Minibinder design against a DmmA-like C-terminal domain

The target is a Bacillales protein annotated as containing a dimethylamine monooxygenase subunit DmmA-like C-terminal domain. The site is a patch of loops, bordered by helical residues and a short stretch of strand.

Target sequence: MTKRHPDSPSRFVIHRRSRKHLVFVDAHGVADVIPDVRRMAATGYPVEWNLIGEREKDTDAHVVIASLISARRTWPRIDDSDALRIYLEKQPMGTHLYIAASWTSARALARIAEMLGYAKEDIQIRGHGQRYDQVFCIACYTINPIGDAPTVLCRQCGKTIAVSDHYSRRLDAVLGYLTLDTMPKKEET

Starting binder, 67 residues: MTEEELFAIILKVLAESAKQGIPESEVLRKISELVVEKSTPDNLFTFSEVTKVFEKVVKELGIELRD

Folding the sequences together gives this model.
Amino acid sequence: MTKRHPDSPSRFVIHRRSRKHLVFVDAHGVADVIPDVRRMAATGYPVEWNLIGEREKDTDAHVVIASLISARRTWPRIDDSDALRIYLEKQPMGTHLYIAASWTSARALARIAEMLGYAKEDIQIRGHGQRYDQVFCIACYTINPIGDAPTVLCRQCGKTIAVSDHYSRRLDAVLGYLTLDTMPKKEET
Amino acid sequence: MTEEELFAIILKVLAESAKQGIPESEVLRKISELVVEKSTPDNLFTFSEVTKVFEKVVKELGIELRD
């Protein structure tokens, strides 16, 4: 029962039970997923291309994928909109999501899909950027931004909290536990 | 596959889950596998259709769903 952080996989896995492929990609992910889109198309099942954000001048990617995909859509943001929910819930069982985007977008999309009945095995993420960007202070319940450091000084209560690997989907944050570290000697305030 | 068959599949999986204490994520995976296995590729229930039948099964069992 080991909690496992999702690492970016080196390549999407295309399961034999998959019957439809939904690719969600932001500008950073486009070039990275083209080989995977070729493999999806080779299965003979539909591939739908979903661009995240505004993509004003990337026509090269459209040329490469045009013969491989059955539909193309753009989503300015990943949020809990009616359009996104309808799109996802109308998919047949056996539809798999392949997300190559910022971790913020990817987590939001995965949460929405799971609420609509997608199993965890139906969703794969190749995230980029800040993997977790928020930590919940267990002492005062304040959400704090995270850098790369293993601890954060809580902006509300001033306590040092340890960034854990327990991600809460409801909070969209990892849990921040109080440290037991001995306070270092302070020379000045 | 018919809606009645889907209802029976979901009922069976939920009854087994209650008996064995299977996590909800495993329940969803099992339902998906059975629906895909017992359907033709061109005639699969959508996620919304499965969700509606799932809610009917839960209501029949006397379990209330909370949003």
């Amino acid at each position: 029962m080991t909690k496992r952080h999702p690492d970016s996989p080196s390549r999407f896995v295309i399961h034999r039970r998959s019957r439809k492929h939904l690719v969600f990609v932001d500008a950073h992910g486009v070039a990275d997923v083209i080989p995977d889109v070729r493999r999806m198309a080779a299965t003979g099942y539909p591939v739908e291309w979903n661009l995240i954000g505004e993509r004003e001048k990337d026509t090269d990617a459209h040329v490469v994928i045009a013969s491989l995909i059955s539909a193309r859509r753009t989503w300015p943001r990943i949020d809990d909109s009616d359009a996104l929910r309808i799109y996802l819930e109308k998919q047949p069982m056996g539809t798999h999501l392949y997300i190559a985007a910022s971790w913020t977008s990817a987590r939001a999309l995965a949460r929405i899909a799971e609420m609509l009945g997608y199993a965890k095995e139906d969703i794969q993420i190749r995230g980029h950027g800040q993997r977790y960007d928020q930590v919940f202070c267990i002492a005062c319940y304040t959400i704090n931004p995270i850098g790369d450091a293993p601890t954060v000084l809580c902006r509300q209560c001033g306590k040092t909290i340890a960034v854990s690997d327990h991600y809460s989907r409801r909070l969209d944050a990892v849990l921040g536990y109080l440290t037991l570290d001995t306070m270092p000697k302070k020379e000045e305030t | 596959m018919t809606e009645e068959e889907l209802f029976a599949i979901i009922l069976k999986v939920l009854a087994e889950s209650a008996k064995q204490g299977i996590p909800e994520s495993e329940v969803l995976r099992k339902i998906s596998e059975l629906v895909v296995e017992k359907s033709t590729p061109d005639n699969l229930f959508t996620f919304s259709e499965v969700t509606k039948v799932f809610e009917k099964v839960v209501k029949e069992l006397g379990i209330e769903l909370r949003d």

Nothing here rests on binding measurements: every structure and outcome is computed. The binder meets the site with its second helix, its third helix and the loop between them, facing target residues that include Arg19, Glu89 to Met93 and Gly117 to Glu121. Each mutant is made from and compared with the parent sequence, meaning the best design so far. Swapped residues always belong to the binder.

1. Arg29 to Tyr, Glu33 to Arg and Thr46 to His leave predicted affinity about level. Tyr29 keeps the contact with target Glu121 and adds Ala119, while His46 gains target Pro92 and a hydrogen bond to the Lys90 backbone. Arg33, however, puts a positive charge beside target Arg17, which the glutamate only grazed. Gains and repulsion may cancel, and the parent sequence stays.

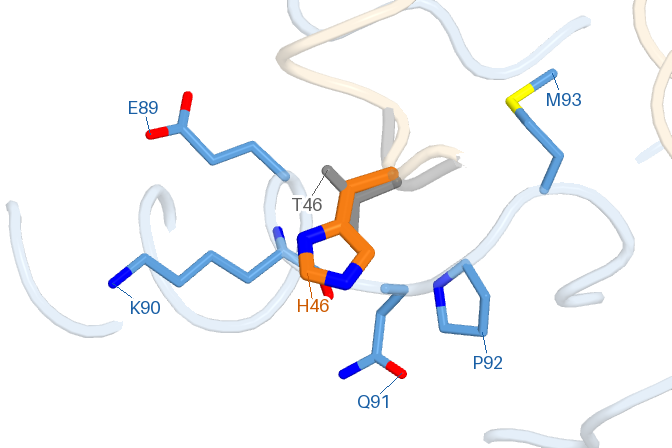
Thr46 to His, with the old side chain in gray, the new one in orange and target residues Glu89 to Met93 in blue. In every panel, a dashed line is a polar contact in that particular model; only those that persist from model to model count as bonds in the text.

2. With Arg29 to Lys, Val35 to Ile and Phe47 to Ile, the mutant underperforms badly in silico. The original residues touch target Glu121, Met93 and, for Phe47, a broad patch from Glu89 to Tyr118. The mutant cannot be placed reliably, so no single swap can be blamed.

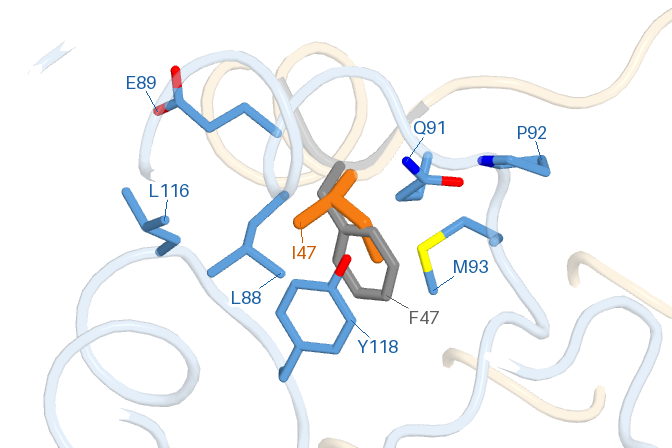
Phe47 to Ile, with target Glu89, Gln91, Pro92, Met93 and Tyr118.

3. Ser25 to Ala is predicted to weaken binding greatly, and the mutant has no dependable bound position. Ser25, in the second helix, makes no lasting contact with the target here, so the contacts do not explain the loss.

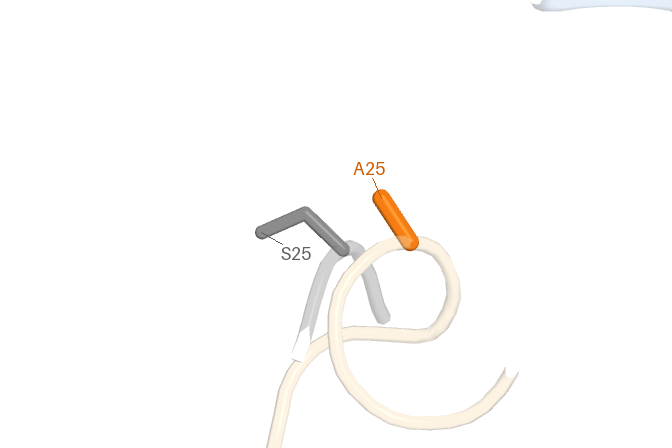
Ser25 to Ala laid onto the earlier design's pose, with no target residue near enough to draw.

4. Leu28 to Phe, Val36 to Asn and Ser48 to Gln make a mutant that is far inferior by the score. In the parent sequence, Leu28 rests on target Ala119, Val36 on Arg19 and Met93, and Ser48 on Glu89. Crowding at 28 or 48, or a polar amide against the methionine, could be responsible, but the modelled complex is too uncertain to tell.

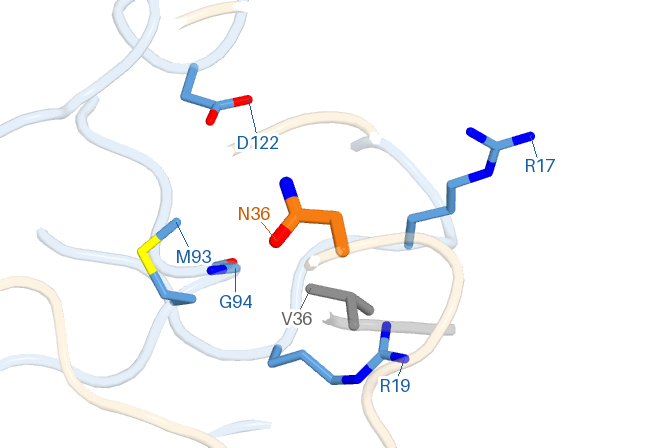
Val36 to Asn, with target Arg17, Arg19, Met93, Gly94 and Asp122.

5. After Leu28 to Thr, Arg29 to Tyr and Phe45 to His, predicted affinity falls. Thr28 still touches target Ala119, Tyr29 adds Arg17 and Ala119 to its Glu121 contact, and His45 keeps the loop's backbone hydrogen bond with target Met93. With every contact retained, the cause is unclear.

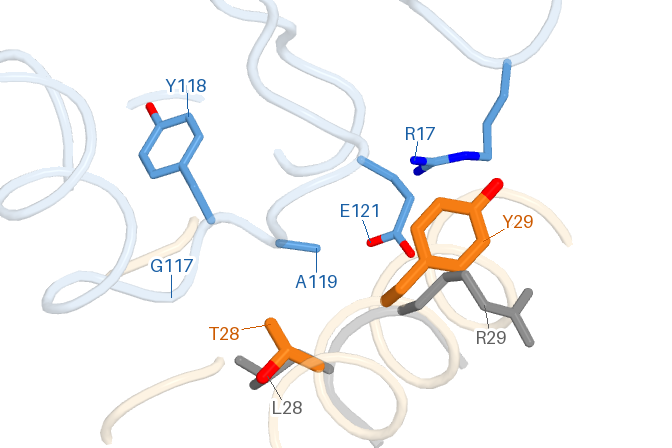
Arg29 to Tyr and Leu28 to Thr, with target Arg17, Gly117 to Ala119 and Glu121.

6. Phe45 to Tyr, Phe47 to His and Thr51 to Ala are predicted to weaken binding sharply. Phe47, at the start of the third helix, covers target Glu89, Gln91, Pro92, Met93, Gly117 and Tyr118 and forms backbone hydrogen bonds with the first two. His47 keeps only the Met93 contact, suggesting that a polar ring suits this patch poorly. Tyr45 holds its backbone bond, but Ala51 gives up a faint touch on target Leu116. Binder Arg29 and Ser48 also lose interactions, though Val36 gains some.

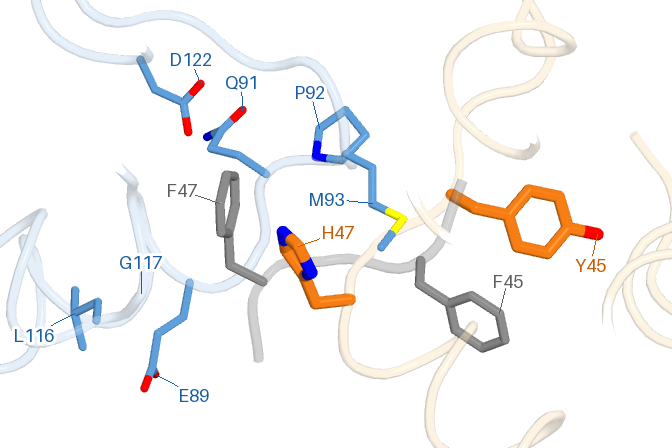
Phe47 to His and Phe45 to Tyr, with target Glu89, Gln91 to Met93, Leu116 and Gly117.

7. Leu28 to Met, Leu44 to Glu and Phe47 to Tyr perform much like the parent sequence in silico and are not kept. Tyr47 preserves the phenylalanine's contacts and adds hydrogen bonds to the backbone of target Gly94 and Thr95, presumably through its hydroxyl. Met28 shifts from target Ala119 to Gly117. Glu44 keeps target Pro92 but loses Arg19 despite its complementary charge, which may offset any gain.

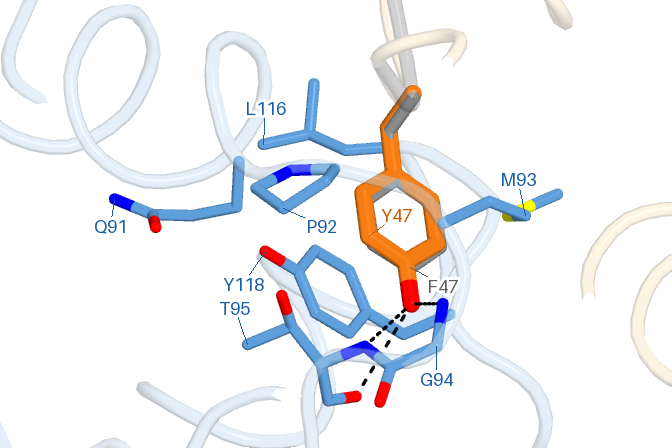
Phe47 to Tyr, with target Gln91 to Thr95, Leu116 and Tyr118.

8. Leu28 to Thr, on its own, outperforms the starting design in silico and becomes the parent sequence. Both side chains lie against target Ala119, so the contacts offer no explanation, although a shorter residue may sit more easily on this loop. The loss in mutant 5 therefore probably comes from its other swaps or from the combination.

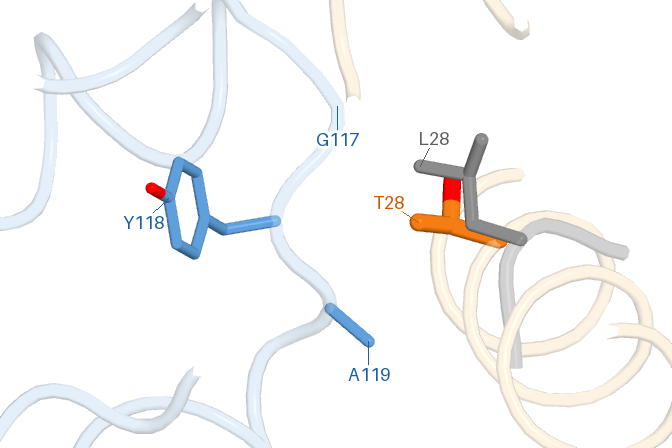
Leu28 to Thr, with target Gly117, Tyr118 and Ala119.

9. With Val36 to Tyr, Phe47 to Ile and Ser48 to His, predicted affinity falls steeply, and no convincing complex emerges. In the parent sequence, Val36 sits among target Arg17, Arg19 and Met93, and Ser48 lies against Glu89. As in mutant 4, both are enlarged, so crowding is plausible but unproven.

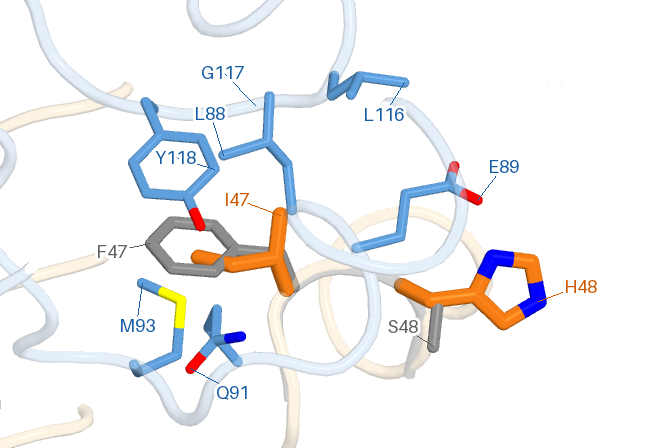
Phe47 to Ile and Ser48 to His, with target Leu88, Glu89, Gln91, Met93 and Leu116 to Tyr118.

10. The mutant carrying Glu37 to Asp, Ser48 to Gly and Phe54 to Arg is superior by the score, and all three swaps are carried forward. Glu37 only brushes target Arg17, whereas the shorter Asp37 forms a salt bridge with it. Gly48 gives up packing against target Glu89 but keeps their backbone hydrogen bond, and position 54 has no stable target contact either way. The salt bridge is the most visible explanation, though it is not tested alone.

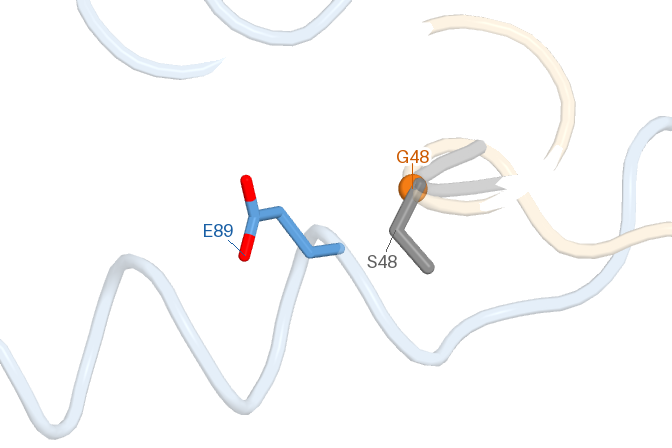
Ser48 to Gly, beside target Glu89.

11. Phe47 to Ile, alone, leaves predicted affinity essentially unchanged, so the parent sequence stands. Ile47 loses target Pro92 and the backbone bond to Glu89 but covers the rest of the patch, and binder Ser32 gains a hydrogen bond to target Asp122. A branched hydrophobe can apparently replace the ring in this background, which casts doubt on it as the sole cause in mutants 2 and 9.

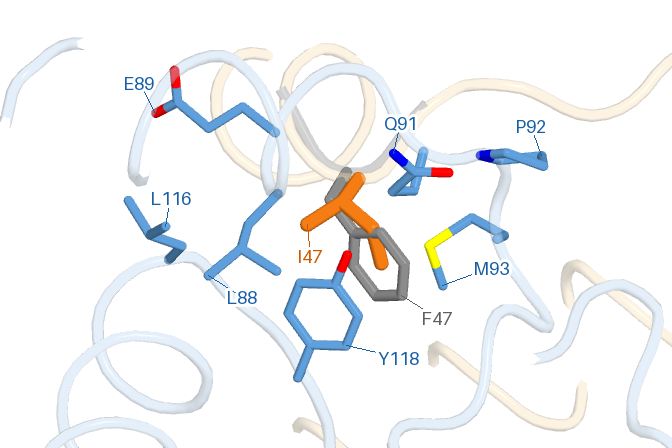
Phe47 to Ile, with target Leu88, Glu89, Gln91 to Met93, Leu116 and Tyr118.

12. Asp37 to Tyr, Phe45 to Leu and Phe47 to Ile together underperform in silico. Tyr37 loses the salt bridge and all steady contact with the target. Binder Val36 also leaves target Arg17, and binder Pro41 leaves target Arg19 and Tyr45. Leu45 and Ile47 keep their backbone bonds. Since Ile47 alone is neutral, suspicion falls on the lost charge or the lost ring at binder position 45.

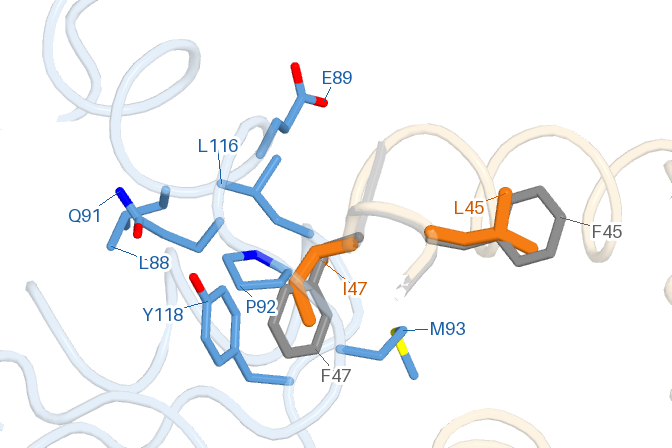
Phe47 to Ile and Phe45 to Leu, with target Glu89, Gln91 to Met93 and Tyr118.

13. Glu33 to Gln, Asp37 to Ser and Phe45 to Tyr are predicted to weaken binding. In the parent sequence, both acids form salt bridges with target Arg17. Gln33 instead hydrogen-bonds to target Glu121, Ser37 loses contact, and binder Val36 and Pro41 lose their packing on the target's arginines. Removing the acids probably loosens this edge, although Tyr45, which keeps its backbone bond, may also contribute.

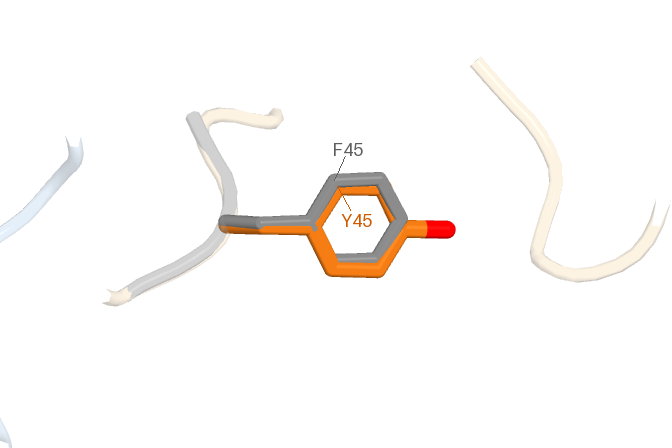
Phe45 to Tyr, with no target residue close enough to show.

14. Thr28 to Arg, Ser32 to Tyr and Thr46 to Arg give a mutant far inferior by the score, with no trustworthy binding mode. Thr28 touches target Ala119, Ser32 skims Met93 and Asp122, and Thr46 lies on Lys90 and Gln91. Added bulk, or positive charge near target Lys90, could account for the drop.

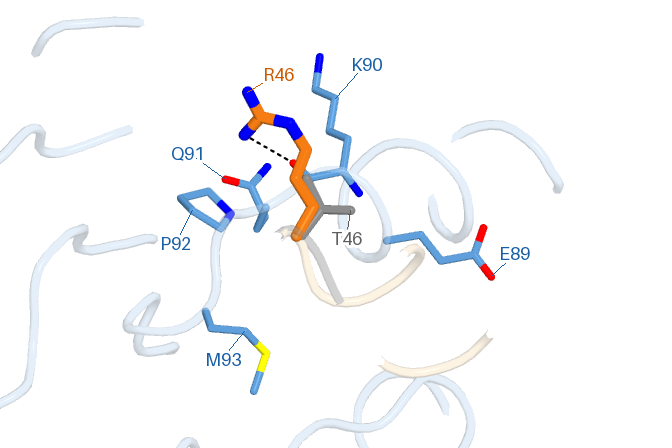
Thr46 to Arg, with target Glu89 to Met93.

15. Ala8 to Gln makes no real difference in silico and is not adopted. The position is in the first helix, and neither side chain makes steady contact with the target, consistent with the neutral result.

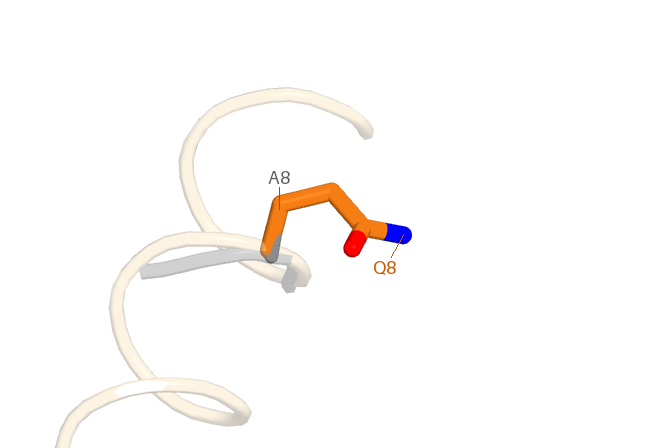
Ala8 to Gln, with no target residue within drawing range.

16. With Leu11 to Arg, Ser25 to Ala and Phe47 to Ile, predicted affinity rises, and all three swaps are kept. Position 11 stays off the interface, and Ala25 rests on target Lys120, as Ser25 does in this parent sequence. Ile47 repeats its contacts from mutant 11, again with the Ser32 bond to target Asp122. That swap alone is neutral, so the gain presumably needs one or both of the others, though the contacts do not show why. The contrast with mutant 3 suggests that the effect of Ala25 depends on its background.

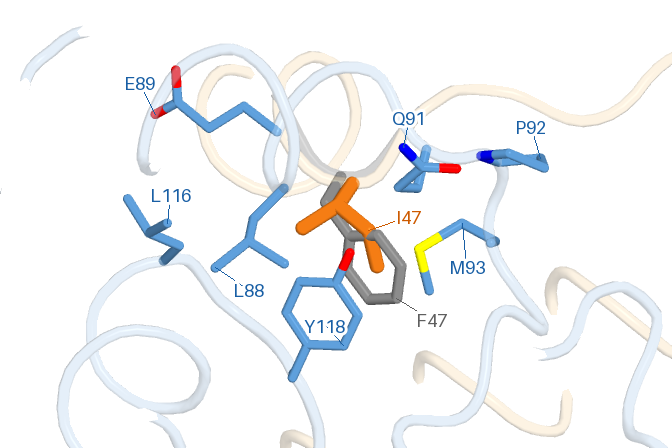
Phe47 to Ile, with target Leu88, Glu89, Gln91 to Met93, Leu116 and Tyr118.

Mutant 16 is the best design overall, far superior to the start by the score and with a confidently predicted interface. It carries Leu11 to Arg, Ser25 to Ala, Leu28 to Thr, Glu37 to Asp, Phe47 to Ile, Ser48 to Gly and Phe54 to Arg.

Final binder: MTEEELFAIIRKVLAESAKQGIPEAEVTRKISELVVDKSTPDNLFTIGEVTKVREKVVKELGIELRD

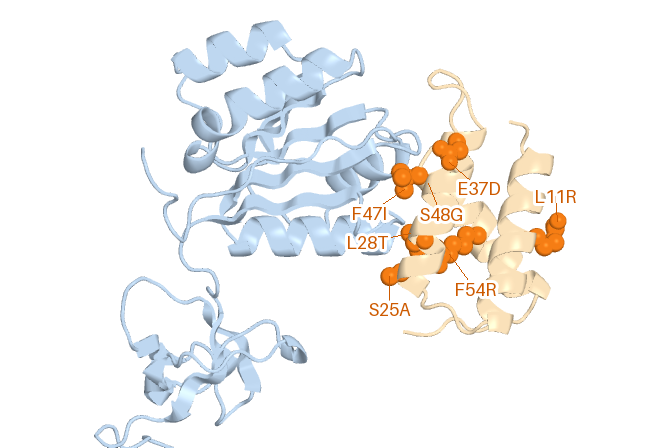
The whole final complex, with the target in pale blue, the binder in pale orange and side chains that differ from the start as orange spheres.

The predictions favor a binder whose positions 45, 47 and 48 form backbone hydrogen bonds with target Met93, Gln91 and Glu89. Position 47 suits a substantial hydrophobic side chain: Phe or Ile, and probably Tyr. Binder Val35, Val36, Leu44 and Val50 surround target Met93 with nonpolar surface, and acids at 33 and 37 pair with target Arg17. Small residues fit along the remaining edge, with Thr28 on target Ala119, Ser32 bonded to Asp122 and Gly or Ser at 48 beside Glu89.

The predictions argue against His at 47, removing the acid at 37, bulky or long residues at 32, 36 and 48, and Phe or Arg at 28. They also favor keeping Phe45, since every mutant that replaces it underperforms even with its backbone bond intact. All these cautions come from combined swaps, so each remains an inference about the individual position.